Tuning an antibody against a DUF3253 domain

The surface that this antibody covered was a patchwork of helices, loops and a little strand, rich in arginine, with a glutamate and several hydrophobic side chains among the positive charges. It belonged to a DUF3253 domain-containing protein from Dothideomycetidae. Every structure here was predicted, and every binding outcome was inferred from those structures rather than measured.

The target sequence: MDEGARNTVEEHLRDFLAKREPPKTLCPSEVARALSAEELNSLGHANWRDAMPSIREVAWRLRAEGVCEVMQKGNPVPQNIHLEDITGPIRLRRPT

The starting antibody Fv: VH: EVQLVQSGAEVKKPGASVKVSCKASGYDFTEYAIHWVRQAPGQGLEWIGYIFPLDGDSTYRRKFQGRVTMTADTSTSTVYMELSSLRSEDTAVYYCARGDQPDEDITYFAYWGQGTLVTVSS VL: DVQVTQSPSSLSASVGDRVTITCRSSQSLEESNYGNDLSWYLHKPGKAPQLLIYEASNRASGVPDRFSGSGSGTDFTLTISSLQPEDFATYYCQQLYKNVYTFGQGTKVEIK

In silico complex, binder last:
């Protein structure tokens, strides 16, 4: 994923985070479905579903920067858990 | 195995409320939205709304705004749909349903409860 | 809200017939990320609906290959290549658009 594509995903994700008031969370698929056809193409994806790993990558980077929390089963995912080790669905939330 | 088991049939008077339950098992209750769909006699299927049990996020079809409330009890893995100010046209079989994808990918209803008949008559 | 309209409302057919049912969205979704978010269900009296086709063309697990779906964006088709006795039922399409789920009015397939 090139830097421009990453920045586009980040902009969408930041917009969703700004609008979703804690304690409410958002699903990464909301971000993926907001991508235009042009934005999907720049990510190298044919459809929004194929973009989901890219959304997760950006989410993990933003978590490391303190921009969002990654939630699983109502709890923040521990900081020592890496993206490649997470299993199951996640939710995203603005830090309180 | 995924199962959705609903409460039994109800008979109500116009103006009353009804609360239908949907108990989930066989999966992580907090990871999937539960939807409600109804079918009135001689009519097609009608989507009412959904609730996401983890945070209580819910969306209702505009027609039901103000009359429907969905809640979830994670301790019993049960969702409730309450419909108030009942009218005779609310007579229907009410189904709970779940998508087959977790939270990230909600598009269609793979699993359905058995249905609950609600009859509204004077 | 997006509306979906099925055609026909009912039809009569014999075992072995090819049956085609269409579903049309009130808005073109071809350019959106919702252009494939249409599913088909089979519904019989006294039973819960059964998912047949998801994302326009994918058969759900356990659904016979005589059922197929096609289309995208605005116009969608369910085809039953060779109707069987158990296929006499009412069929519904269902579309997702921006967290709103909309069913077609139904197509009743009856024995001739």
């Amino acid at each position: 994923m090139d830097e421009g594509a990453r920045n586009t995903v980040e902009e969408h994700l930041r917009d969703f985070l700004a609008k979703r008031e804690p304690p409410k969370t958002l699903c990464p698929s909301e971000v993926a479905r907001a991508l235009s056809a042009e934005e999907l193409n720049s990510l190298g994806h044919a459809n929004w579903r194929d973009a989901m790993p890219s959304i997760r990558e950006v989410a993990w980077r933003l978590r490391a920067e303190g921009v969002c929390e990654v939630m699983q089963k109502g709890n923040p995912v521990p900081q020592n858990i890496h993206l490649e080790d997470i299993t199951g669905p996640i939710r995203l939330r603005r830090p309180t | 195995e995924v199962q959705l088991v609903q409460s039994g049939a109800e008979v109500k008077k116009p103006g009353a409320s009804v609360k239908v339950s949907c108990k989930a098992s066989g999966y992580d209750f907090t990871e999937y939205a539960i939807h409600w769909v109804r079918q009135a006699p001689g009519q097609g299927l009608e989507w009412i709304g959904y609730i996401f049990p983890l945070d209580g996020d819910s969306t209702y079809r505009r027609k039901f705004q103000g009359r429907v409330t969905m809640t979830a009890d994670t301790s019993t893995s049960t969702v409730y749909m309450e419909l108030s100010s009942l009218r005779s046209e609310d007579t229907a079989v009410y189904y709970c349903a779940r998508g087959d994808q977790p939270d990230e990918d909600i598009t269609y209803f793979a699993y359905w409860g058995q249905g609950t008949l609600v009859t509204v008559s004077s | 809200d997006v509306q979906v309209t099925q055609s026909p409302s009912s039809l009569s057919a014999s075992v072995g017939d090819r049956v085609t049912i269409t579903c049309r969205s009130s808005q073109s979704l071809e350019e959106s990320n919702y252009g494939n978010d249409l599913s088909w269900y089979l519904h019989k009296p006294g039973k819960a609906p059964q998912l047949l086709i998801y994302e326009a063309s994918n058969r759900a697990s356990g659904v016979p290959d005589r059922f197929s779906g096609s289309g995208s964006g605005t116009d969608f088709t369910l085809t039953i290549s060779s109707l069987q006795p158990e296929d006499f039922a009412t069929y519904y399409c269902q579309q997702l658009y921006k967290n709103v789920y909309t069913f077609g009015q139904g197509t009743k397939v009856e024995i001739k």

Antibody residues carry the prefix H: or L: for the heavy or light chain, numbered sequentially along each, and unprefixed residues belong to the target. At the start, the heavy chain lay over K24, T25, C27 and R91, while the light chain reached R33, W48 and R49. Each variant was built on the best design so far, called the parent sequence.

The first variant changed E to F at position H:104, in CDR-H3. Of the two, parent sequence and variant, neither was predicted to be the better binder. The glutamate had rested against C27 and M52, and the ring lay against C27 and S29. Elsewhere, R33 traded its contacts with L:N33 for a hydrogen bond to the H:I106 backbone. The mutation was not kept.

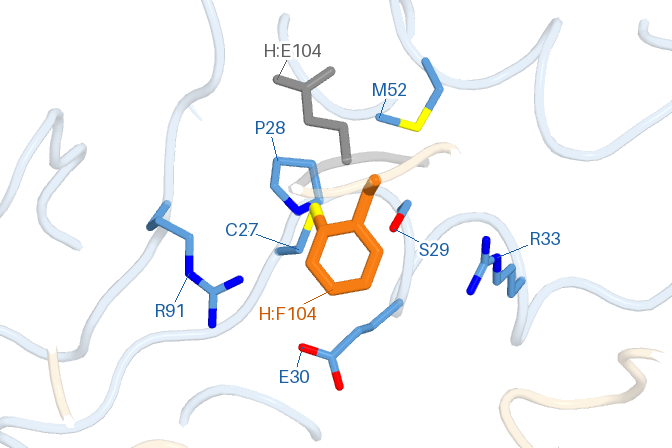
E to F at H:104, with the old side chain gray, the new one orange and target residues, including C27, S29 and M52, blue. The close-ups each come from a single predicted structure, whose polar contacts are dashed; only those that persist from model to model count as bonds in the text.

Next came E to R at position H:104 with D to T at position H:105. The predicted outcome was a more stable complex. The arginine stayed against C27, formed a salt bridge with E30 and hydrogen bonded to the T25 backbone, despite sitting near the positive R20. The threonine leaned on R33, where the aspartate had touched W48 and paired with R49. Neither mutation could be credited alone, and both entered the parent sequence.

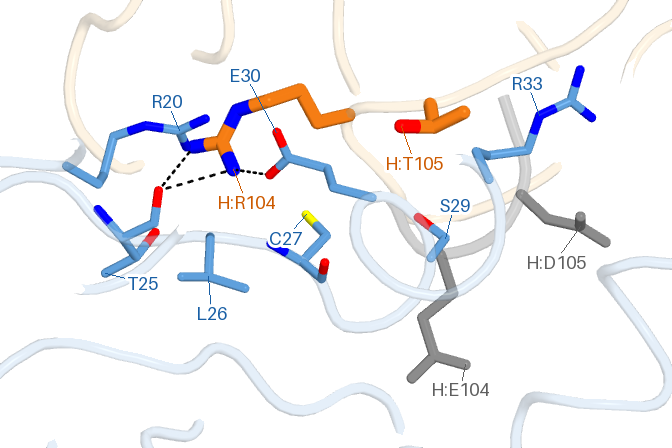
E to R at H:104 and D to T at H:105 near C27, E30 and R33, with the old binder laid onto the new pose.

A light chain variant combined N to V at position L:33 with E to D at position L:55. The prediction flagged it as probably looser than the parent sequence. The asparagine had hydrogen bonded to the backbone of A32, R33 and L35, whereas valine simply nestled against A37 and L40. Since the shorter acid at L:55 still paired with R49, the lost hydrogen bonds seemed the likelier cause. Both mutations were dropped.

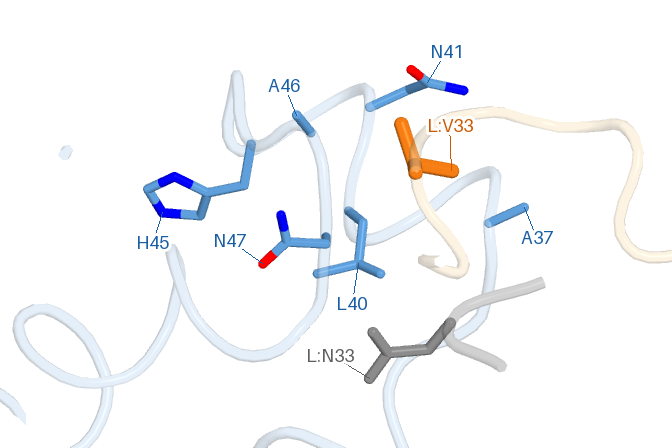
N to V at L:33 near A37 and L40, with the old binder laid onto the new pose.

With D to A at position H:57, in CDR-H2, predicted affinity came out ahead of the parent sequence. The aspartate's salt bridge to K24 disappeared, the alanine settled against R20, and the antibody shifted on the target. H:Y50 now hydrogen bonded to E30, and H:T59 to R20, although H:E31 let go of R91. A small, neutral side chain may have allowed a better overall seating. This variant became the parent sequence.

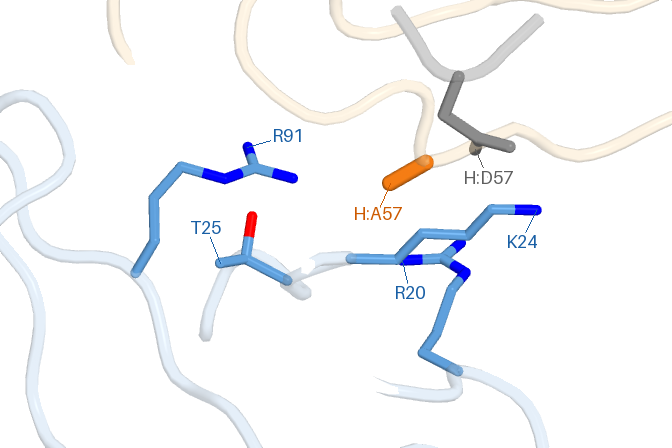
D to A at H:57, with R20, K24, T25 and R91.

The sequence containing F to H at position H:52 and G to D at position H:56 was predicted to bind far more loosely. Histidine lay against R91 as phenylalanine had, even adding a hydrogen bond, and H:56 only grazed K24 either way. The contacts did not explain the drop or show which mutation caused it, and neither was kept.

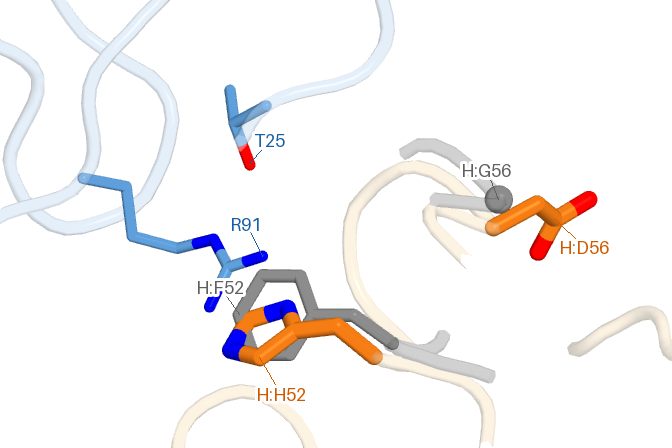
F to H at H:52 and G to D at H:56, with T25 and R91.

Changing T to W at position H:107 and E to Y at position L:55 yielded a binder expected to grip about as firmly as the parent sequence. Like the threonine, the tryptophan hardly reached the target. The tyrosine rested on R49 in place of a salt bridge, while H:D103 gained one with R56, perhaps compensating. The parent sequence stayed.

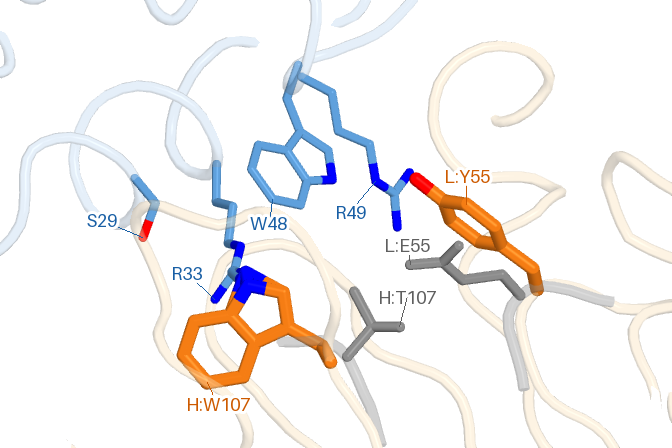
T to W at H:107 and E to Y at L:55, with R33, W48 and R49.

Between the parent sequence and a variant with F to Q at position H:52, the better predicted binder was the parent, by a wide margin. Glutamine still touched R91, so contact alone was apparently not enough. A phenyl ring offers arginine a broad, nonpolar face and a possible cation-pi interaction, which both an amide and the smaller, more polar histidine ring would be expected to replace poorly.

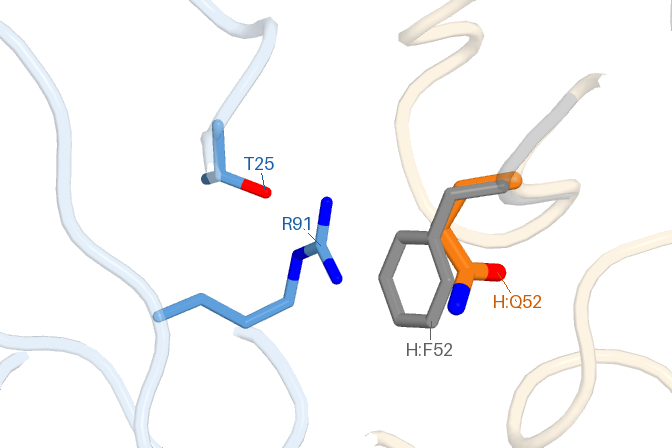
F to Q at H:52, with T25 and R91.

For D to T at position H:103, the computed outcome was a greatly destabilized complex. The aspartate had been lying against P89, and the threonine found no lasting partner. Across the interface, L:K98 lost S36 and L:N99 lost R33. The branched side chain may have disturbed CDR-H3 and, through it, the seating of the light chain. It was discarded.

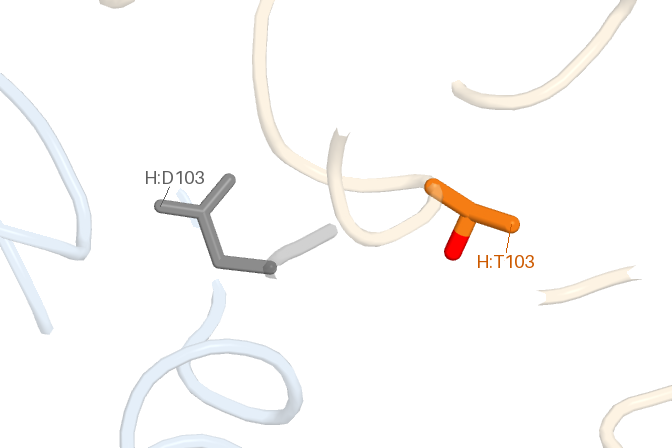
D to T at H:103, with the old binder laid onto the new pose and no target residue close enough to draw.

The pairing of E to D at position L:31 and N to D at position L:33 was flagged as probably indistinguishable from the parent sequence in predicted binding. L:31 remained at the fringe, and L:33 kept A46 while losing A37. In this pose the asparagine already lacked its earlier hydrogen bonds to the target backbone, so there was perhaps little to lose. Neither mutation was retained.

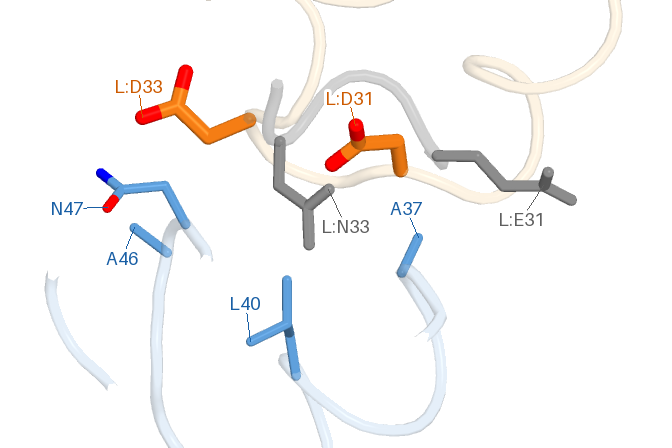
E to D at L:31 and N to D at L:33, with A37, L40 and A46.

The modelled affinity of the variant with Y to R at position H:50 came out behind the parent sequence. A hydrogen bond to E30 became a salt bridge, and R33 swapped a hydrogen bond with L:N99 for one with the H:T105 backbone. The new charge pair may not have repaid the cost of shedding water or of bringing another arginine to this positive surface. The tyrosine stayed.

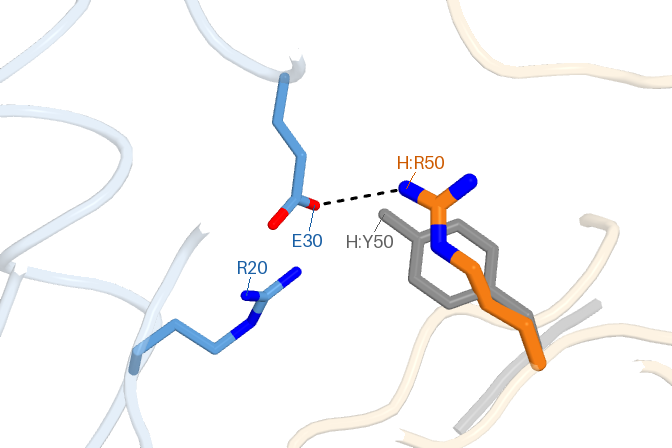
Y to R at H:50, with R20 and E30.

The sequence containing S to Y at position H:58 bound, in the prediction, with roughly unchanged tightness. Serine had only brushed R20, while tyrosine reached over to K24. Touching a flexible lysine probably added little, and the mutation was left behind.

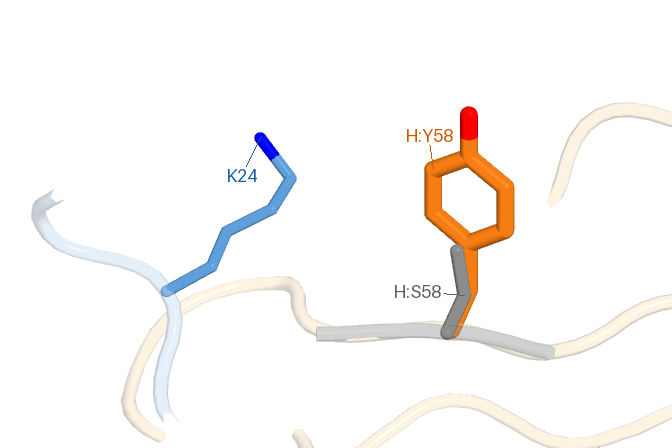
S to Y at H:58, with K24.

Mutating L to F at position L:96, in CDR-L3, gave a binder predicted to grip far less firmly. Both side chains pressed against R33, but the surroundings rearranged. L:N99 lost its contact with E30 and changed how it hydrogen bonded to R33, which also picked up L:Y101. The larger ring may have crowded a site that leucine fitted well, and it was rejected.

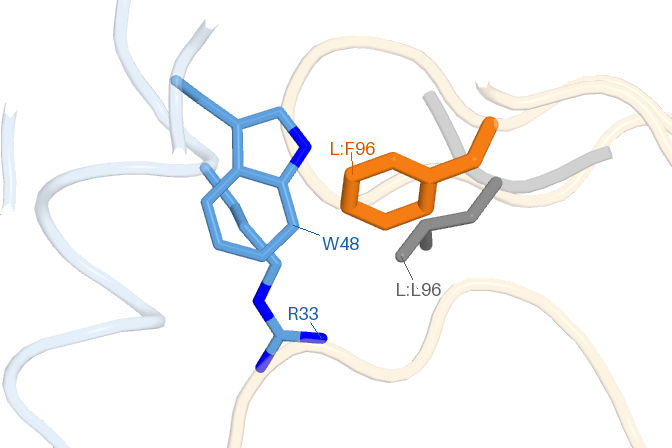
L to F at L:96, with R33 and W48.

Of the parent sequence and a variant with A to Y at position H:57, the parent was by far the better computed binder. Tyrosine kept the contact with R20, hydrogen bonded to it and reached K24. However, the bonds from H:Y50 to E30 and H:T59 to R20, which had arrived with alanine, vanished. Together with the aspartate result, this suggested that a small residue here let its neighbors engage. Alanine remained.

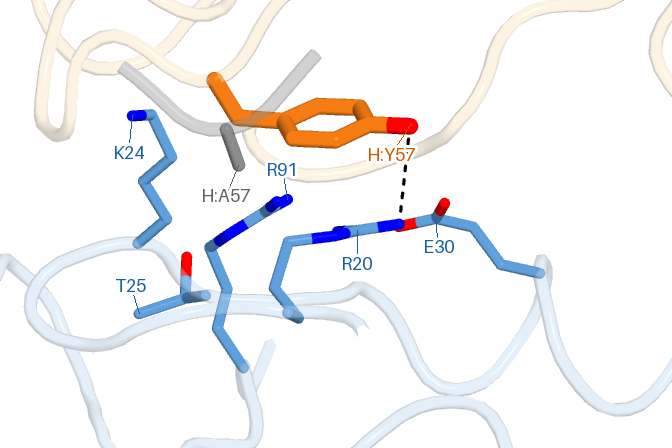
A to Y at H:57, with R20, K24 and E30.

The next mutation was R to E at position H:104, and its predicted outcome was a stabilized complex. In the shifted pose, the arginine no longer paired with E30 and merely skimmed C27 and S29. Glutamate, the starting residue, fitted against C27 and M52, formed a salt bridge with R56 and hydrogen bonded through its backbone to S29. This hinted that the earlier paired gain owed more to H:T105, though the pose had changed in between. The variant became the parent sequence.

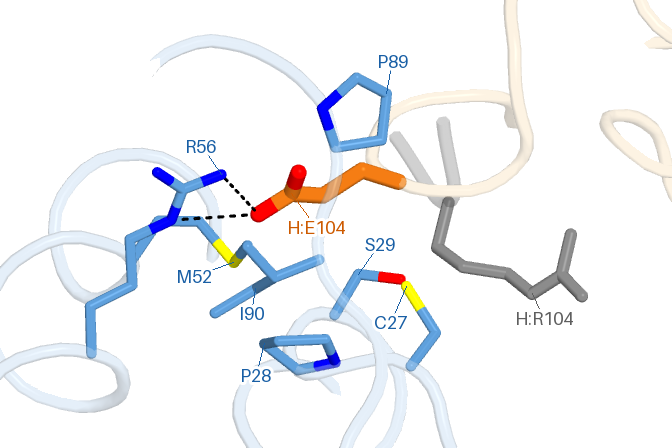
R to E at H:104, with C27, S29, M52 and R56.

The prediction flagged D to S at position H:103 as probably no different from the parent sequence, which was retained. The aspartate by now formed a salt bridge with R91, and serine replaced it with a hydrogen bond. Charge therefore seemed dispensable here. Threonine's poorer result could have reflected its branching or the different parent it was tested in.

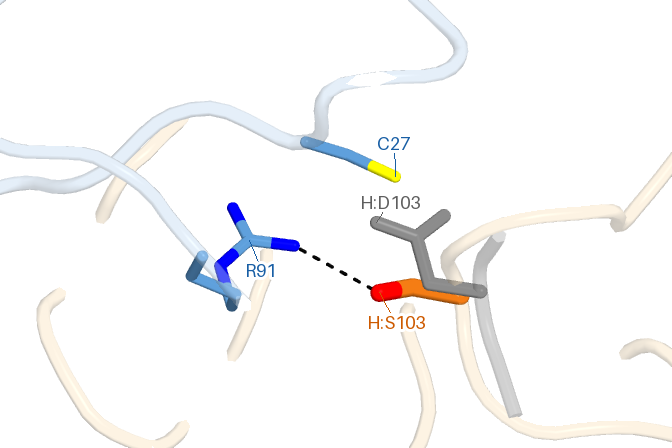
D to S at H:103, with C27 and R91.

For D to T at position H:28, in CDR-H1, computed affinity came out about even with the parent sequence. Neither residue made lasting contact with the target, and the mutation was not carried forward.

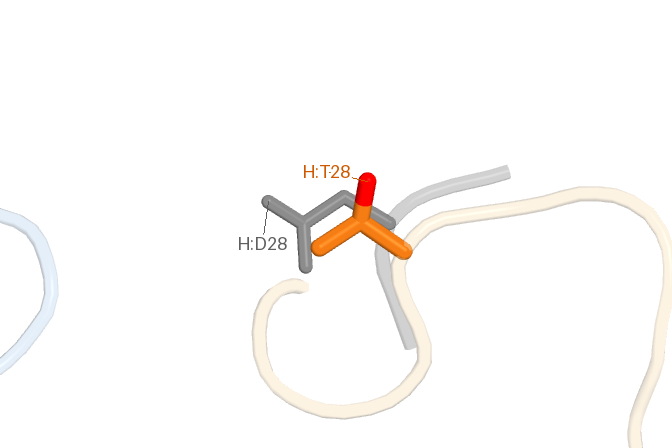
D to T at H:28, with no target residue close enough to draw.

The sequence containing G to E at position H:56 was expected to bind about as tightly as the parent sequence, and was not adopted. Both residues only grazed K24. Tolerance of an acid here suggested that histidine at H:52 had been the costly partner in the earlier double mutation, although aspartate at H:56 was never tested alone.

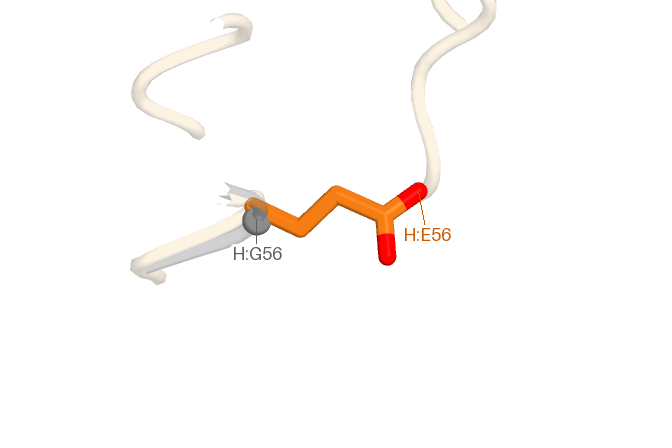
G to E at H:56, with no target residue close enough to draw.

Combining F to I at position H:52 with D to G at position L:37 yielded a binder modelled to grip much less firmly. Isoleucine still met R91, but without an aromatic face. Glycine gave up the aspartate's hydrogen bond to W48 and salt bridge with R49, and contacts with R20, E30 and L40 fell away elsewhere. Either mutation or both could have been responsible, and neither was kept.

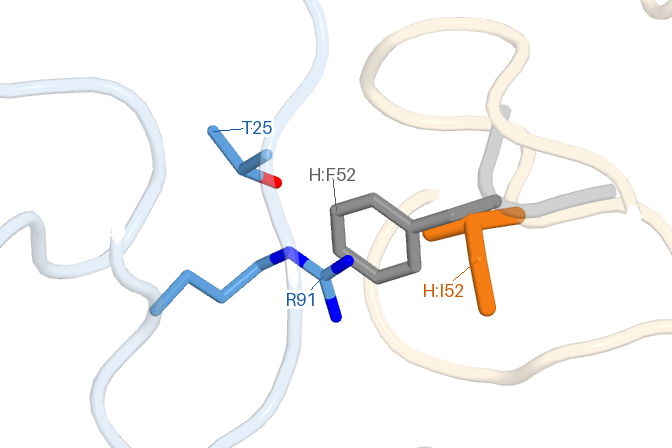
F to I at H:52, with T25 and R91.

The best design overall was the variant that restored H:E104. It differed from the start only by D to A at position H:57 and D to T at position H:105, yet it was predicted to bind far better, with a confidently modelled interface.

Its sequence: VH: EVQLVQSGAEVKKPGASVKVSCKASGYDFTEYAIHWVRQAPGQGLEWIGYIFPLDGASTYRRKFQGRVTMTADTSTSTVYMELSSLRSEDTAVYYCARGDQPDETITYFAYWGQGTLVTVSS VL: DVQVTQSPSSLSASVGDRVTITCRSSQSLEESNYGNDLSWYLHKPGKAPQLLIYEASNRASGVPDRFSGSGSGTDFTLTISSLQPEDFATYYCQQLYKNVYTFGQGTKVEIK

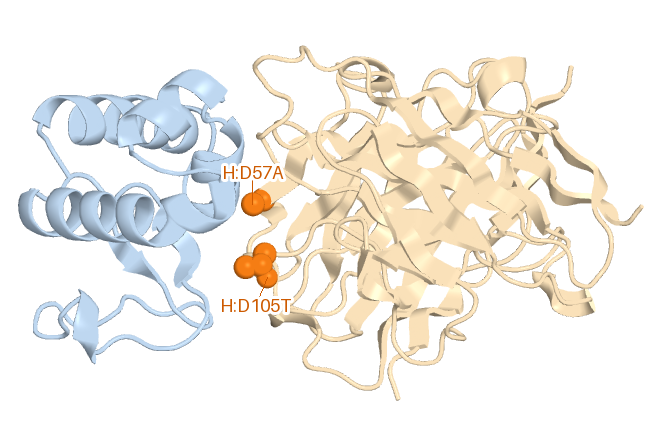
The whole final complex, with the target pale blue, the binder pale orange and the side chains that differ from the start as orange spheres.

In CDR-H2, the predictions favored phenylalanine at H:52 against R91 and a small alanine at H:57 beside R20, with H:Y50 and H:T59 hydrogen bonding to E30 and R20. In CDR-H3, they favored an unbranched polar residue at H:103 facing R91 and, in the final pose, glutamate at H:104 reaching R56. Threonine at H:105 accompanied these but was never tested alone. The preferred light chain placed leucine at L:96 against R33 and acids at L:37 and L:55 beside R49, though the need for either acid was not isolated.

The predictions argued against replacing the phenyl ring at H:52, adding bulk at H:57 or L:96, and putting arginine at H:50 or threonine at H:103. Mutations at the fringe changed little. On this surface, they tended to favor side chains that preserved their neighbors' contacts over those that gained a bond at their neighbors' expense.